# Changing a minibinder against protein O43061

The target is the protein with UniProt accession O43061: YNHSPEIQRSVYTLTGLAPSSKMAFVTMLTVRAANGENEVENTQQDWYYNSTRLLVHRLVKFKPTKSKYPVVVLAMKGIDQWKLDQLQEDGAIVKVVDPLYAHEVVDDVNDIALLDSRWSMMFTKLRVFEMYEYDRICFLDSDILPIKKMDKVFDVHQLSYSKDSVLFPPTLFYKPRRSIFWRRFTEEFAAYGLTRDDLYPYVFAAVSDPGMWHETPPPFKDYFNAGLFVFKPLKAHYKRLMALARFPKLYDNANMMEQSLLNFAYNSAGAFPWESLDWTFNGLWARKNDLPYLKAVHGKHWQPEGSLGYDEDTSKLWWDAFQEMQTYHDQQRNADLY

Starting binder: SVSRLISEASLLLYLAAYLIRRAKRLLKEGDFEEALEWLERALRWLQKALDLIREALELARQLGDEDLIQSAEQLIREAEDLLRKAEELIQDARQLAES

Here is the predicted structure of the unmutated complex.
């Protein structure tokens, strides 16, 4: 299976699996549309809330996929209280967070002048990197559906860079050094006075994003999907992410937002290369032939068939899971009455 | 709350619509017995959704909240349309299974 040789060669692994005593799955529940326009409240169905409930149910209650670790929902301020109460009743730990708006994070307002609603909310996901009470977090987008046990996703390595240059490996100095945005980032970040011990060892692992490719297993691509990643929250890494986020010209050439930021920050040629997780933890564009191997499927499978090109068998699997959750809650309601 | 009941009912209507679409495909493929199972399941979710909508509508009227009343009334219309579709397909499926 397809660990990139270049990633393996560029990283010093201290020893075996990273030690951890406090792990959690974390997902985020946000307001769907930026700035409260009719997009978010125009439908009578909140699919982000509903898919979050299903993810929580699969990790907390459904025995075939249940985790021994807690599930935390980071809920953006402004989510209706009854939704938060329901997620707590479902068994999640719910934490309300303030949004991070693009105008609060990005250095030059002209870099956000093409305000896509996605930009105004994308930085709020970075709040997950501030959850220092956990030794290791697996972040999941709410449209990920566990179909097998997920707990082995935490079997990842502590990573350390073997060269003397702690903040800026030679490859980063070579390619982005000619950008004025890179120069401004490096000057300001150097002023933080962070040391090698603040930055290493670290944990960052994700699943390669091969696009809509349907070979089983999918081919490796040196670009990860930000819908699922495992990391150790470190203050130095959060400071680095926030400093990089100021300069979209460094990372967002394809309108991929936070996925582009994270891929830049954990670039395989940089100071903090990402570790490749087994593809079965994040089944992108899953086909029938993938399903026997997958531990999770990733996609908005509540959409009508054909509207996004999703496989019919994967969509059926999602709806079967949803019906199981509804049956579970009906049974619990009846048991509470008697 | 009224908003929760409307949210739950709307979700069950969407689920019923999905089941009806799948059953329609099964009828076209000649799988009449399986289509009937899916249609009968859709009817059960529709009845539950209607129960939730009627509860929501009564509570919205007690509160005098015109936006919630309109939302519940729209869901009733959607549910009744889905019921008509499902019942027509059930009749079609039974006739085809008997021939």
């Amino acid at each position: 299976y397809n660990h990139s040789p270049e990633i393996q060669r560029s990283v010093y692994t201290l020893t075996g699996l990273a030690p951890s005593s406090k792990m959690a799955f974390v997902t985020m529940l946000t307001v769907r549309a930026a700035n409260g326009e009719n997009e978010v409240e125009n439908t009578q169905q909140d699919w982000y809330y509903n898919s979050t409930r299903l993810l929580v149910h699969r990790l907390v209650k459904f025995k075939p996929t249940k985790s021994k670790y807690p599930v935390v929902v980071l809920a953006m301020k402004g989510i209706d209280q009854w939704k938060l109460d329901q997620l707590q009743e479902d068994g999640a730990i719910v934490k309300v967070v303030d949004p991070l708006y693009a105008h609060e994070v990005v250095d030059d307002v002209n870099d956000i002048a093409l305000l896509d609603s996605r930009w105004s909310m994308m930085f709020t996901k970075l709040r997950v990197f501030e959850m220092y009470e956990y030794d290791r977090i697996c972040f999941l987008d709410s449209d990920i559906l566990p179909i097998k046990k997920m707990d082995k996703v935490f079997d990842v390595h502590q990573l350390s860079y073997s060269k003397d240059s702690v903040l800026f490996p030679p490859t980063l100095f070579y390619k982005p050094r000619r950008s004025i945005f890179w120069r401004r980032f490096t000057e300001e970040f150097a002023a933080y006075g962070l040391t090698r011990d603040d930055l290493y060892p670290y944990v960052f692992a994700a699943v390669s994003d091969p696009g809509m490719w349907h070979e089983t297993p999918p081919p490796f691509k040196d670009y990860f999907n930000a819908g699922l990643f495992v990391f150790k929250p470190l203050k130095a890494h959060y400071k680095r992410l926030m400093a990089l986020a100021r300069f979209p010209k460094l990372y967002d050439n394809a309108n991929m937002m936070e996925q582009s930021l994270l891929n830049f920050a954990y670039n395989s040629a940089g100071a903090f290369p990402w570790e490749s997780l087994d593809w079965t933890f994040n089944g992108l564009w899953a086909r029938k032939n993938d399903l026997p191997y997958l531990k999770a499927v990733h996609g908005k499978h509540w959409q009508p068939e054909g509207s996004l090109g999703y496989d019919e068998d994967t969509s059926k699997l999602w709806w079967d899971a949803f019906q199981e959750m509804q049956t579970y809650h009906d049974q619990q309601r009846n048991a509470d009455l008697y | 709350s009224v908003s929760r009941l409307i949210s739950e009912a709307s979700l069950l209507l969407y689920l019923a619509a999905y089941l009806i679409r799948r059953a329609k495909r099964l009828l076209k493929e000649g799988d009449f017995e399986e289509a009937l199972e899916w249609l009968e399941r859709a009817l059960r979710w529709l009845q539950k959704a209607l129960d939730l909508i009627r509860e929501a509508l009564e509570l919205a009227r007690q509160l005098g909240d015109e936006d919630l009343i309109q939302s519940a009334e729209q869901l009733i219309r959607e549910a009744e349309d889905l019921l008509r579709k499902a019942e027509e397909l059930i009749q079609d499926a039974r006739q085809l299974a008997e021939s």

All structures and binding outcomes here are computed predictions, not laboratory measurements.

## 1. Tyr18, Lys24 and Lys48

Given tryptophan in place of Tyr18, glutamate in place of Lys24 and serine in place of Lys48, the binder's predicted affinity drops sharply. Originally, Tyr18 in helix 1 rests against target Glu305 and Trp319, Lys24 has no steady partner, and Lys48 in helix 2 forms a salt bridge with target Asp330. Serine cannot make that bridge, but the candidate has no reliable placement, so the cause is unclear. The starting binder remains the current lead.

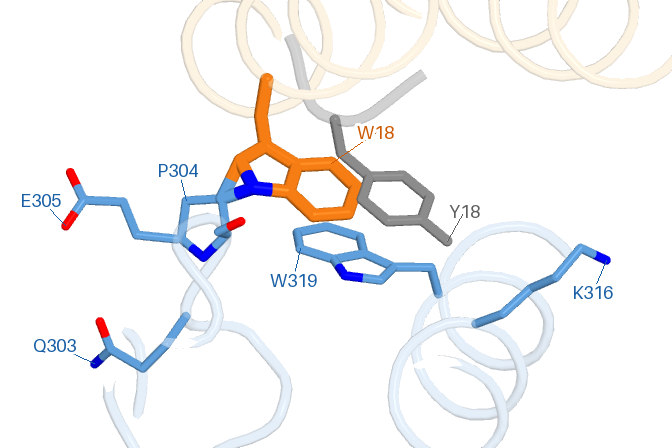
Tryptophan (orange) in place of binder Tyr18 (gray), with target residues including Glu305, Lys316 and Trp319 in blue. These views use one predicted model apiece and draw its polar contacts as dashes; the discussion ignores those that don't recur across predictions.

## 2. Arg4

With asparagine in place of Arg4, the modelled hold on the target is far looser than the current lead's. Arg4, early in helix 1, lies against target Trp82. Asparagine may be too short to cover that ring, although this candidate's position is too uncertain to tell.

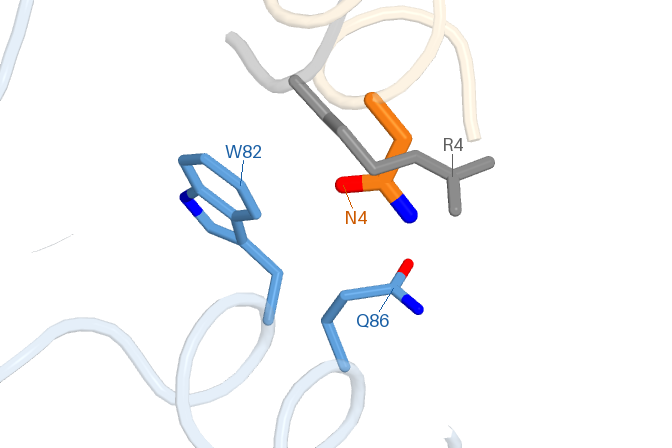
Asparagine in place of binder Arg4, with target Trp82 and Gln86.

## 3. Tyr14

The change is phenylalanine in place of Tyr14, and predicted affinity rises greatly. Midway along helix 1, tyrosine contacts target Gln45, Trp47 and Trp319 and hydrogen-bonds to the backbone of target Trp302. Phenylalanine keeps only the Gln45 and Trp47 contacts, but hydrogen bonds appear between binder Ser7 and target Gln45, and between binder Trp45 and target Gln323. Removing the hydroxyl perhaps lets the helices settle better, so a hydrogen bond need not be a net gain. This becomes the current lead.

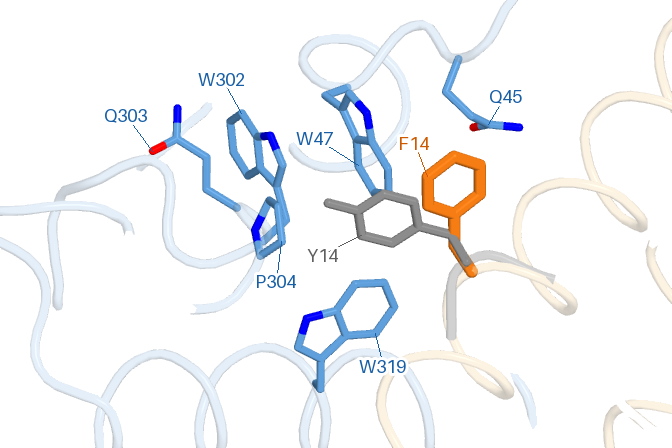
Phenylalanine in place of binder Tyr14, with target Gln45, Trp47, Trp302 and Trp319.

## 4. Arg4 and Phe14

With methionine in place of Arg4 and isoleucine in place of Phe14, the binder is expected to bind more loosely. Methionine still meets target Trp82, and isoleucine touches target Gln45, Trp47 and Trp319. However, binder Leu15 loses target Phe322, and binder Trp45 loses target Gln323. A branched side chain may seat the helix differently from a flat ring, but the two changes cannot be separated.

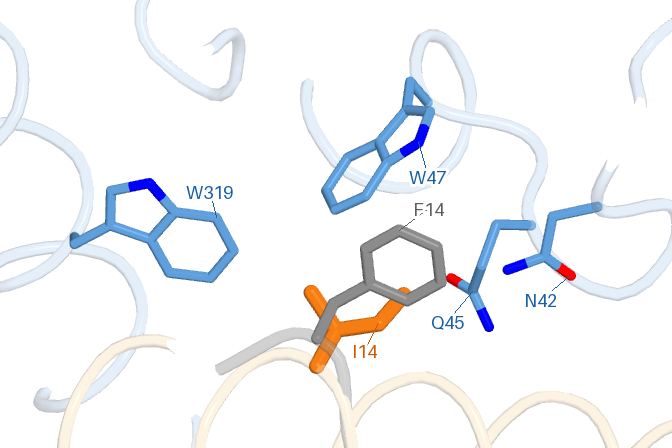
Isoleucine in place of binder Phe14, with target Gln45, Trp47 and Trp319.

## 5. Leu11, Tyr18 and Glu29

The candidate with isoleucine in place of Leu11, tryptophan in place of Tyr18 and arginine in place of Glu29 greatly underperforms the current lead in predicted binding. The binder shifts, and its positions 7, 10, 11 and 14 lose contacts with target Gln45. Trp18 gains target Glu305 and Lys316, while Arg29 finds no steady partner. Binder Arg22 also approaches target Lys316, which may add repulsion.

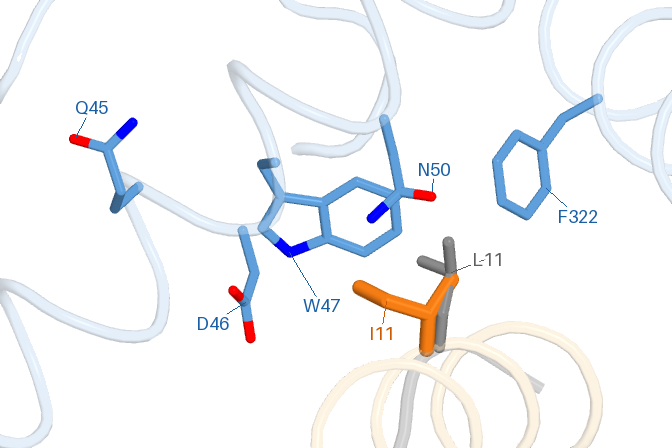
Isoleucine in place of binder Leu11, with target Gln45, Trp47, Asn50 and Phe322.

## 6. Glu29

Given only arginine in place of Glu29, computed binding stays about level. Arg29, late in helix 1, forms a salt bridge with target Glu312, while binder Arg25 loses its own. One bridge apparently just replaces another, and the change is not kept.

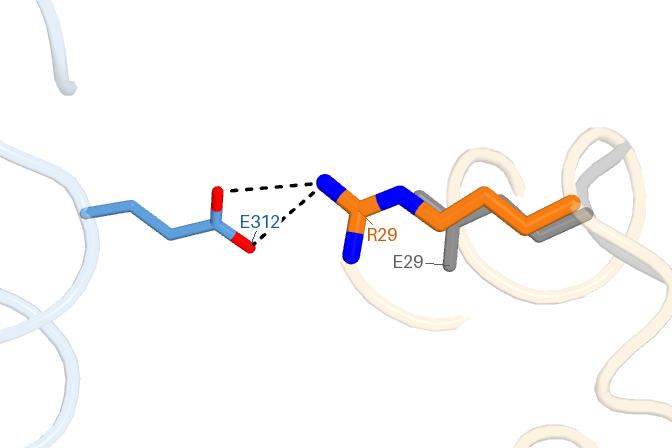
Arginine in place of binder Glu29, with target Glu312.

## 7. Arg4

Judged against the current lead, lysine in place of Arg4 gives a firmer predicted hold. Lysine keeps the contact with target Trp82 and adds a hydrogen bond to target Gln86. Its long carbon chain and terminal amine plausibly suit an aromatic ring beside a polar amide. This candidate becomes the current lead.

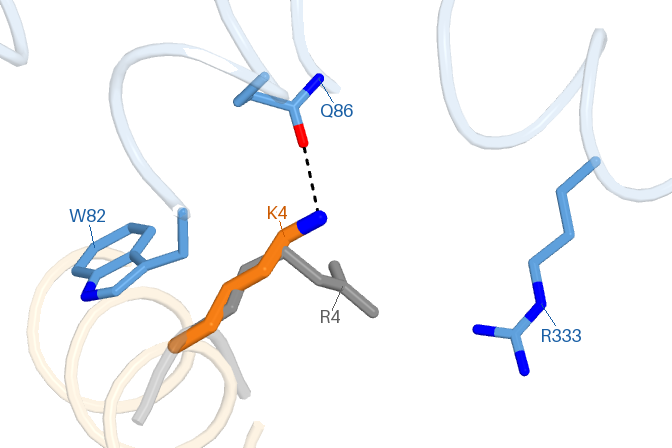
Lysine in place of binder Arg4, with target Trp82 and Gln86.

## 8. Leu11, Tyr18 and Lys24

The changes are isoleucine in place of Leu11, tryptophan in place of Tyr18 and glutamate in place of Lys24, and predicted affinity falls steeply. Ile11 retains target Trp47, Asn50 and Phe322, Trp18 adds target Glu305 and Lys316, and Glu24 makes no lasting contact. As in candidate 5, contacts with target Gln45 disappear, a loss that may outweigh the gains.

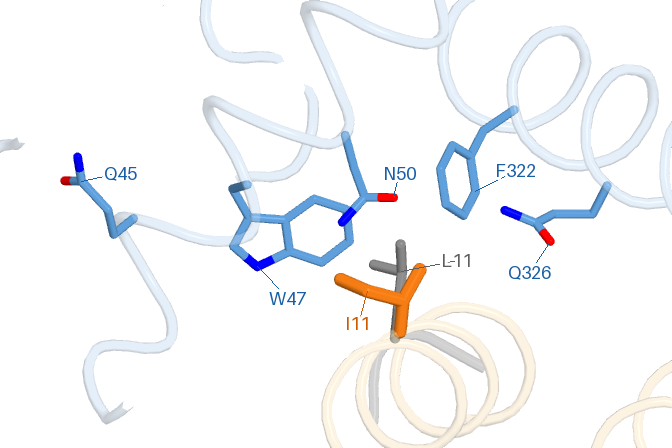
Isoleucine in place of binder Leu11, with target Gln45, Trp47, Asn50 and Phe322.

## 9. Ser3, Ala17, Tyr18, Glu29 and Lys48

With arginine in place of Ser3, serine in place of Ala17, tryptophan in place of Tyr18, arginine in place of Glu29 and serine in place of Lys48, binding is expected to be much looser. Arg3 only grazes target Trp82, Ser17 and Arg29 lack steady partners, and Trp18 keeps target Trp319. Ser48 gives up the bridge to target Asp330, and binder Leu11 leaves target Trp47 and Asn50. Either loss could matter, and no single change can be blamed.

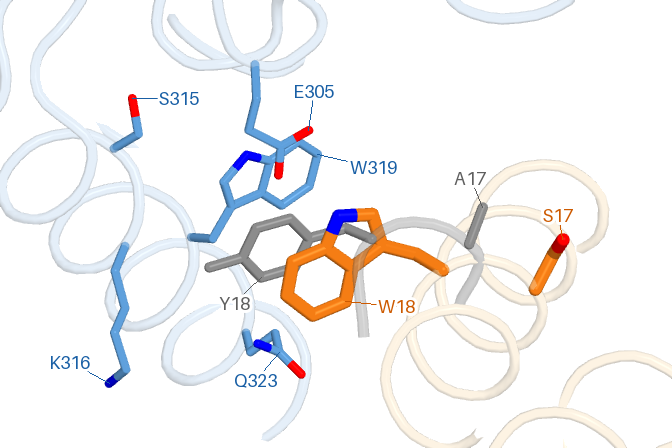
Tryptophan in place of binder Tyr18 and serine in place of Ala17, with target Glu305, Lys316 and Trp319.

## 10. Leu11, Ala17, Tyr18 and Glu29

The candidate with isoleucine in place of Leu11, serine in place of Ala17, tryptophan in place of Tyr18 and arginine in place of Glu29 falls far short of the current lead in modelled binding. None of the new side chains gains a partner. Binder Ser7 and Ser10 move their hydrogen bonds from target Gln45 to the neighbouring backbone, Ile11 also loses Gln45, and binder Leu12 leaves target Gln326. This suggests a poorer seating of helix 1.

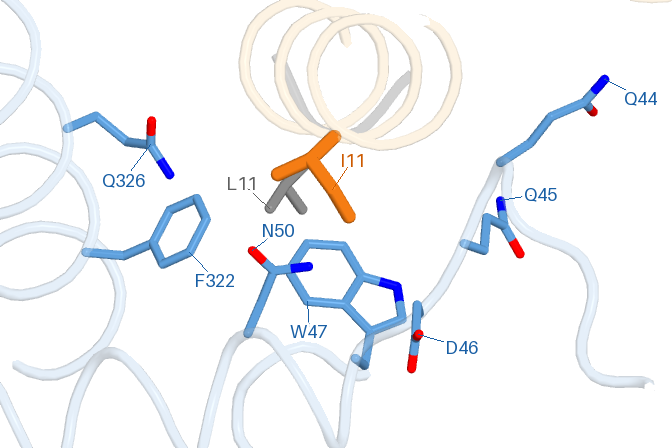
Isoleucine in place of binder Leu11, with target Gln45, Trp47, Phe322 and Gln326.

## 11. Lys24 and Glu29

Given glutamate in place of Lys24 and arginine in place of Glu29, predicted binding drops. Position 24 has no steady contact before or after, and Arg29 merely brushes target Glu312. Binder Arg25 switches its salt bridge from Glu312 to target Glu305. Weaker pairing with Glu312 may contribute, but the contacts offer no clear explanation.

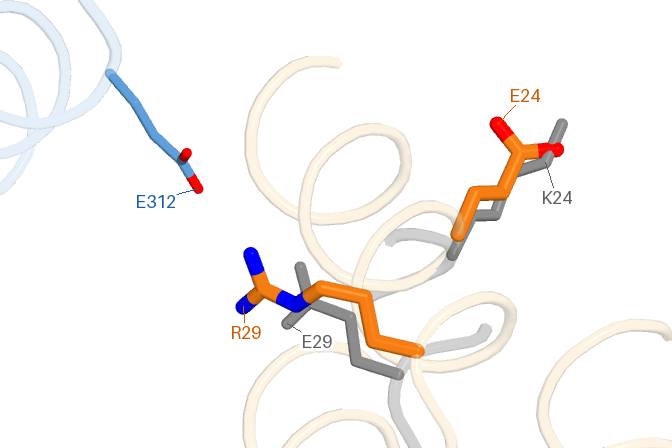
Arginine in place of binder Glu29 and glutamate in place of Lys24, with target Glu312.

## 12. Leu11, Ala17, Tyr18 and Trp38

With isoleucine in place of Leu11, serine in place of Ala17, tryptophan in place of Tyr18 and glutamate in place of Trp38, the computed hold is slightly firmer than the current lead's. Position 38 in helix 2 gives up target Lys316, while Trp18 lies across target Ser315, Lys316 and Trp319. Ser17 has no steady partner, and Ile11 keeps target Trp47, Asn50 and Phe322. Contacts with target Gln45 vanish again, so their loss alone cannot explain the earlier drops.

This candidate differs from candidate 10 only at positions 29 and 38. Perhaps removing one tryptophan makes room for another near target Lys316, but no candidate isolates that effect. All four changes enter the current lead.

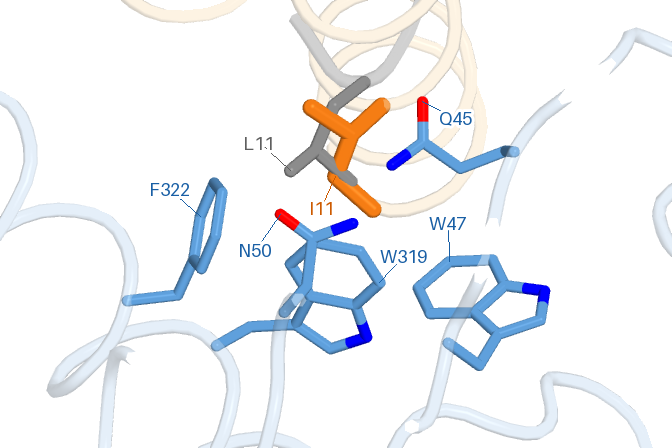
Isoleucine in place of binder Leu11, with target Trp47, Asn50, Trp319 and Phe322.

## 13. Glu29

The change is again arginine in place of Glu29, and predicted affinity holds about steady. Arg29 gains a salt bridge to target Glu312, while binder Arg25 stops resting against that residue. The two arginines may be competing for one partner. The current lead is unchanged.

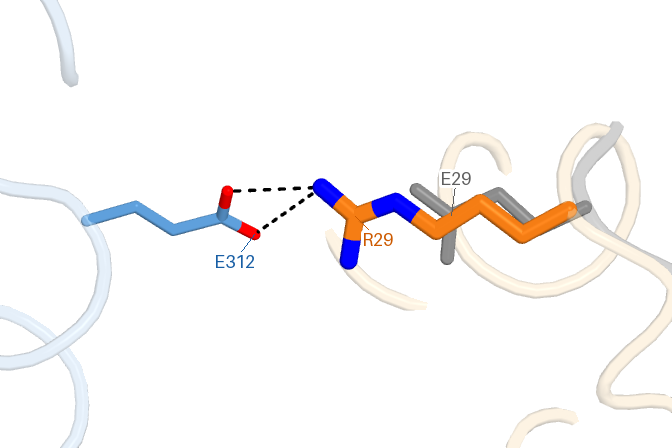
Arginine in place of binder Glu29, with target Glu312.

## 14. Ser3, Glu29 and Glu34

With arginine in place of Ser3, arginine in place of Glu29 and serine in place of Glu34, the binder is expected to bind more tightly. Arg29 pairs with target Glu312, and binder Arg25 gains a bridge to target Glu305. Arg3, like the serine before it, only skims target Trp82, and position 34 in helix 2 still has no steady partner. Each change makes the binder more positive, which may suit these target glutamates. Since Arg29 alone makes little difference, the gain seems to need at least one of its companions. All three are kept.

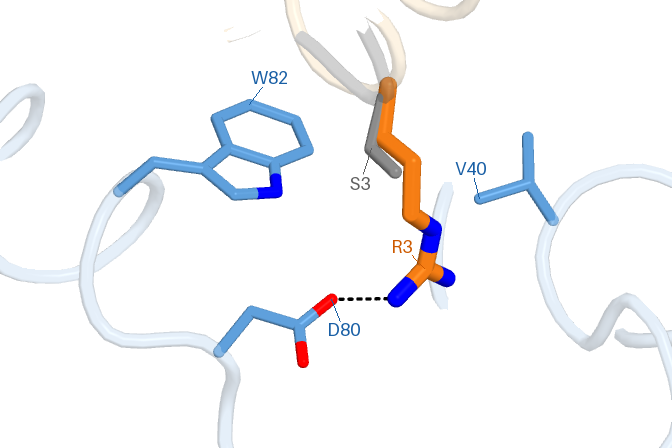
Arginine in place of binder Ser3, with target Val40, Asp80 and Trp82.

## What the target asks of a binder

Candidate 14 is the best overall, with predicted binding far stronger than the starting binder's: SVRKLISEASILLFLASWLIRRAKRLLKRGDFESALEELERALRWLQKALDLIREALELARQLGDEDLIQSAEQLIREAEDLLRKAEELIQDARQLAES

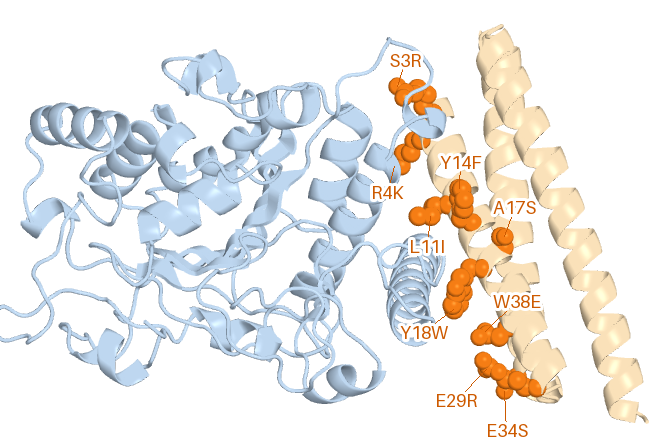
The final complex, with the target pale blue, the binder pale orange and side chains that differ from the start as orange spheres.

The predictions favor a hydrophobic stripe along helix 1. Binder Ile11, Phe14, Leu15 and Trp18 cover the aromatic surface formed by target Trp47, Trp319 and Phe322. Phenylalanine over tyrosine at position 14 is the best-supported choice. Ile11 and Trp18 are more conditional, since they fare well only in candidates that also carry Ser17 and Glu38.

Around this stripe, the predictions favor long, positive side chains. Lysine at binder position 4 serves target Trp82 and Gln86, while arginines at 22, 25 and 29 face the acidic patch of target Glu305 and Glu312. From helix 2, binder Trp45 meets target Gln323 and Gln326, and binder Lys48 pairs with target Asp330.

They argue against a short polar residue such as asparagine at binder position 4 and, more tentatively, against tryptophans at both 18 and 38. Binder Met4, Ile14, Glu24 and Ser48 appear only in combinations predicted to bind worse, so they deserve caution, though none is tested alone.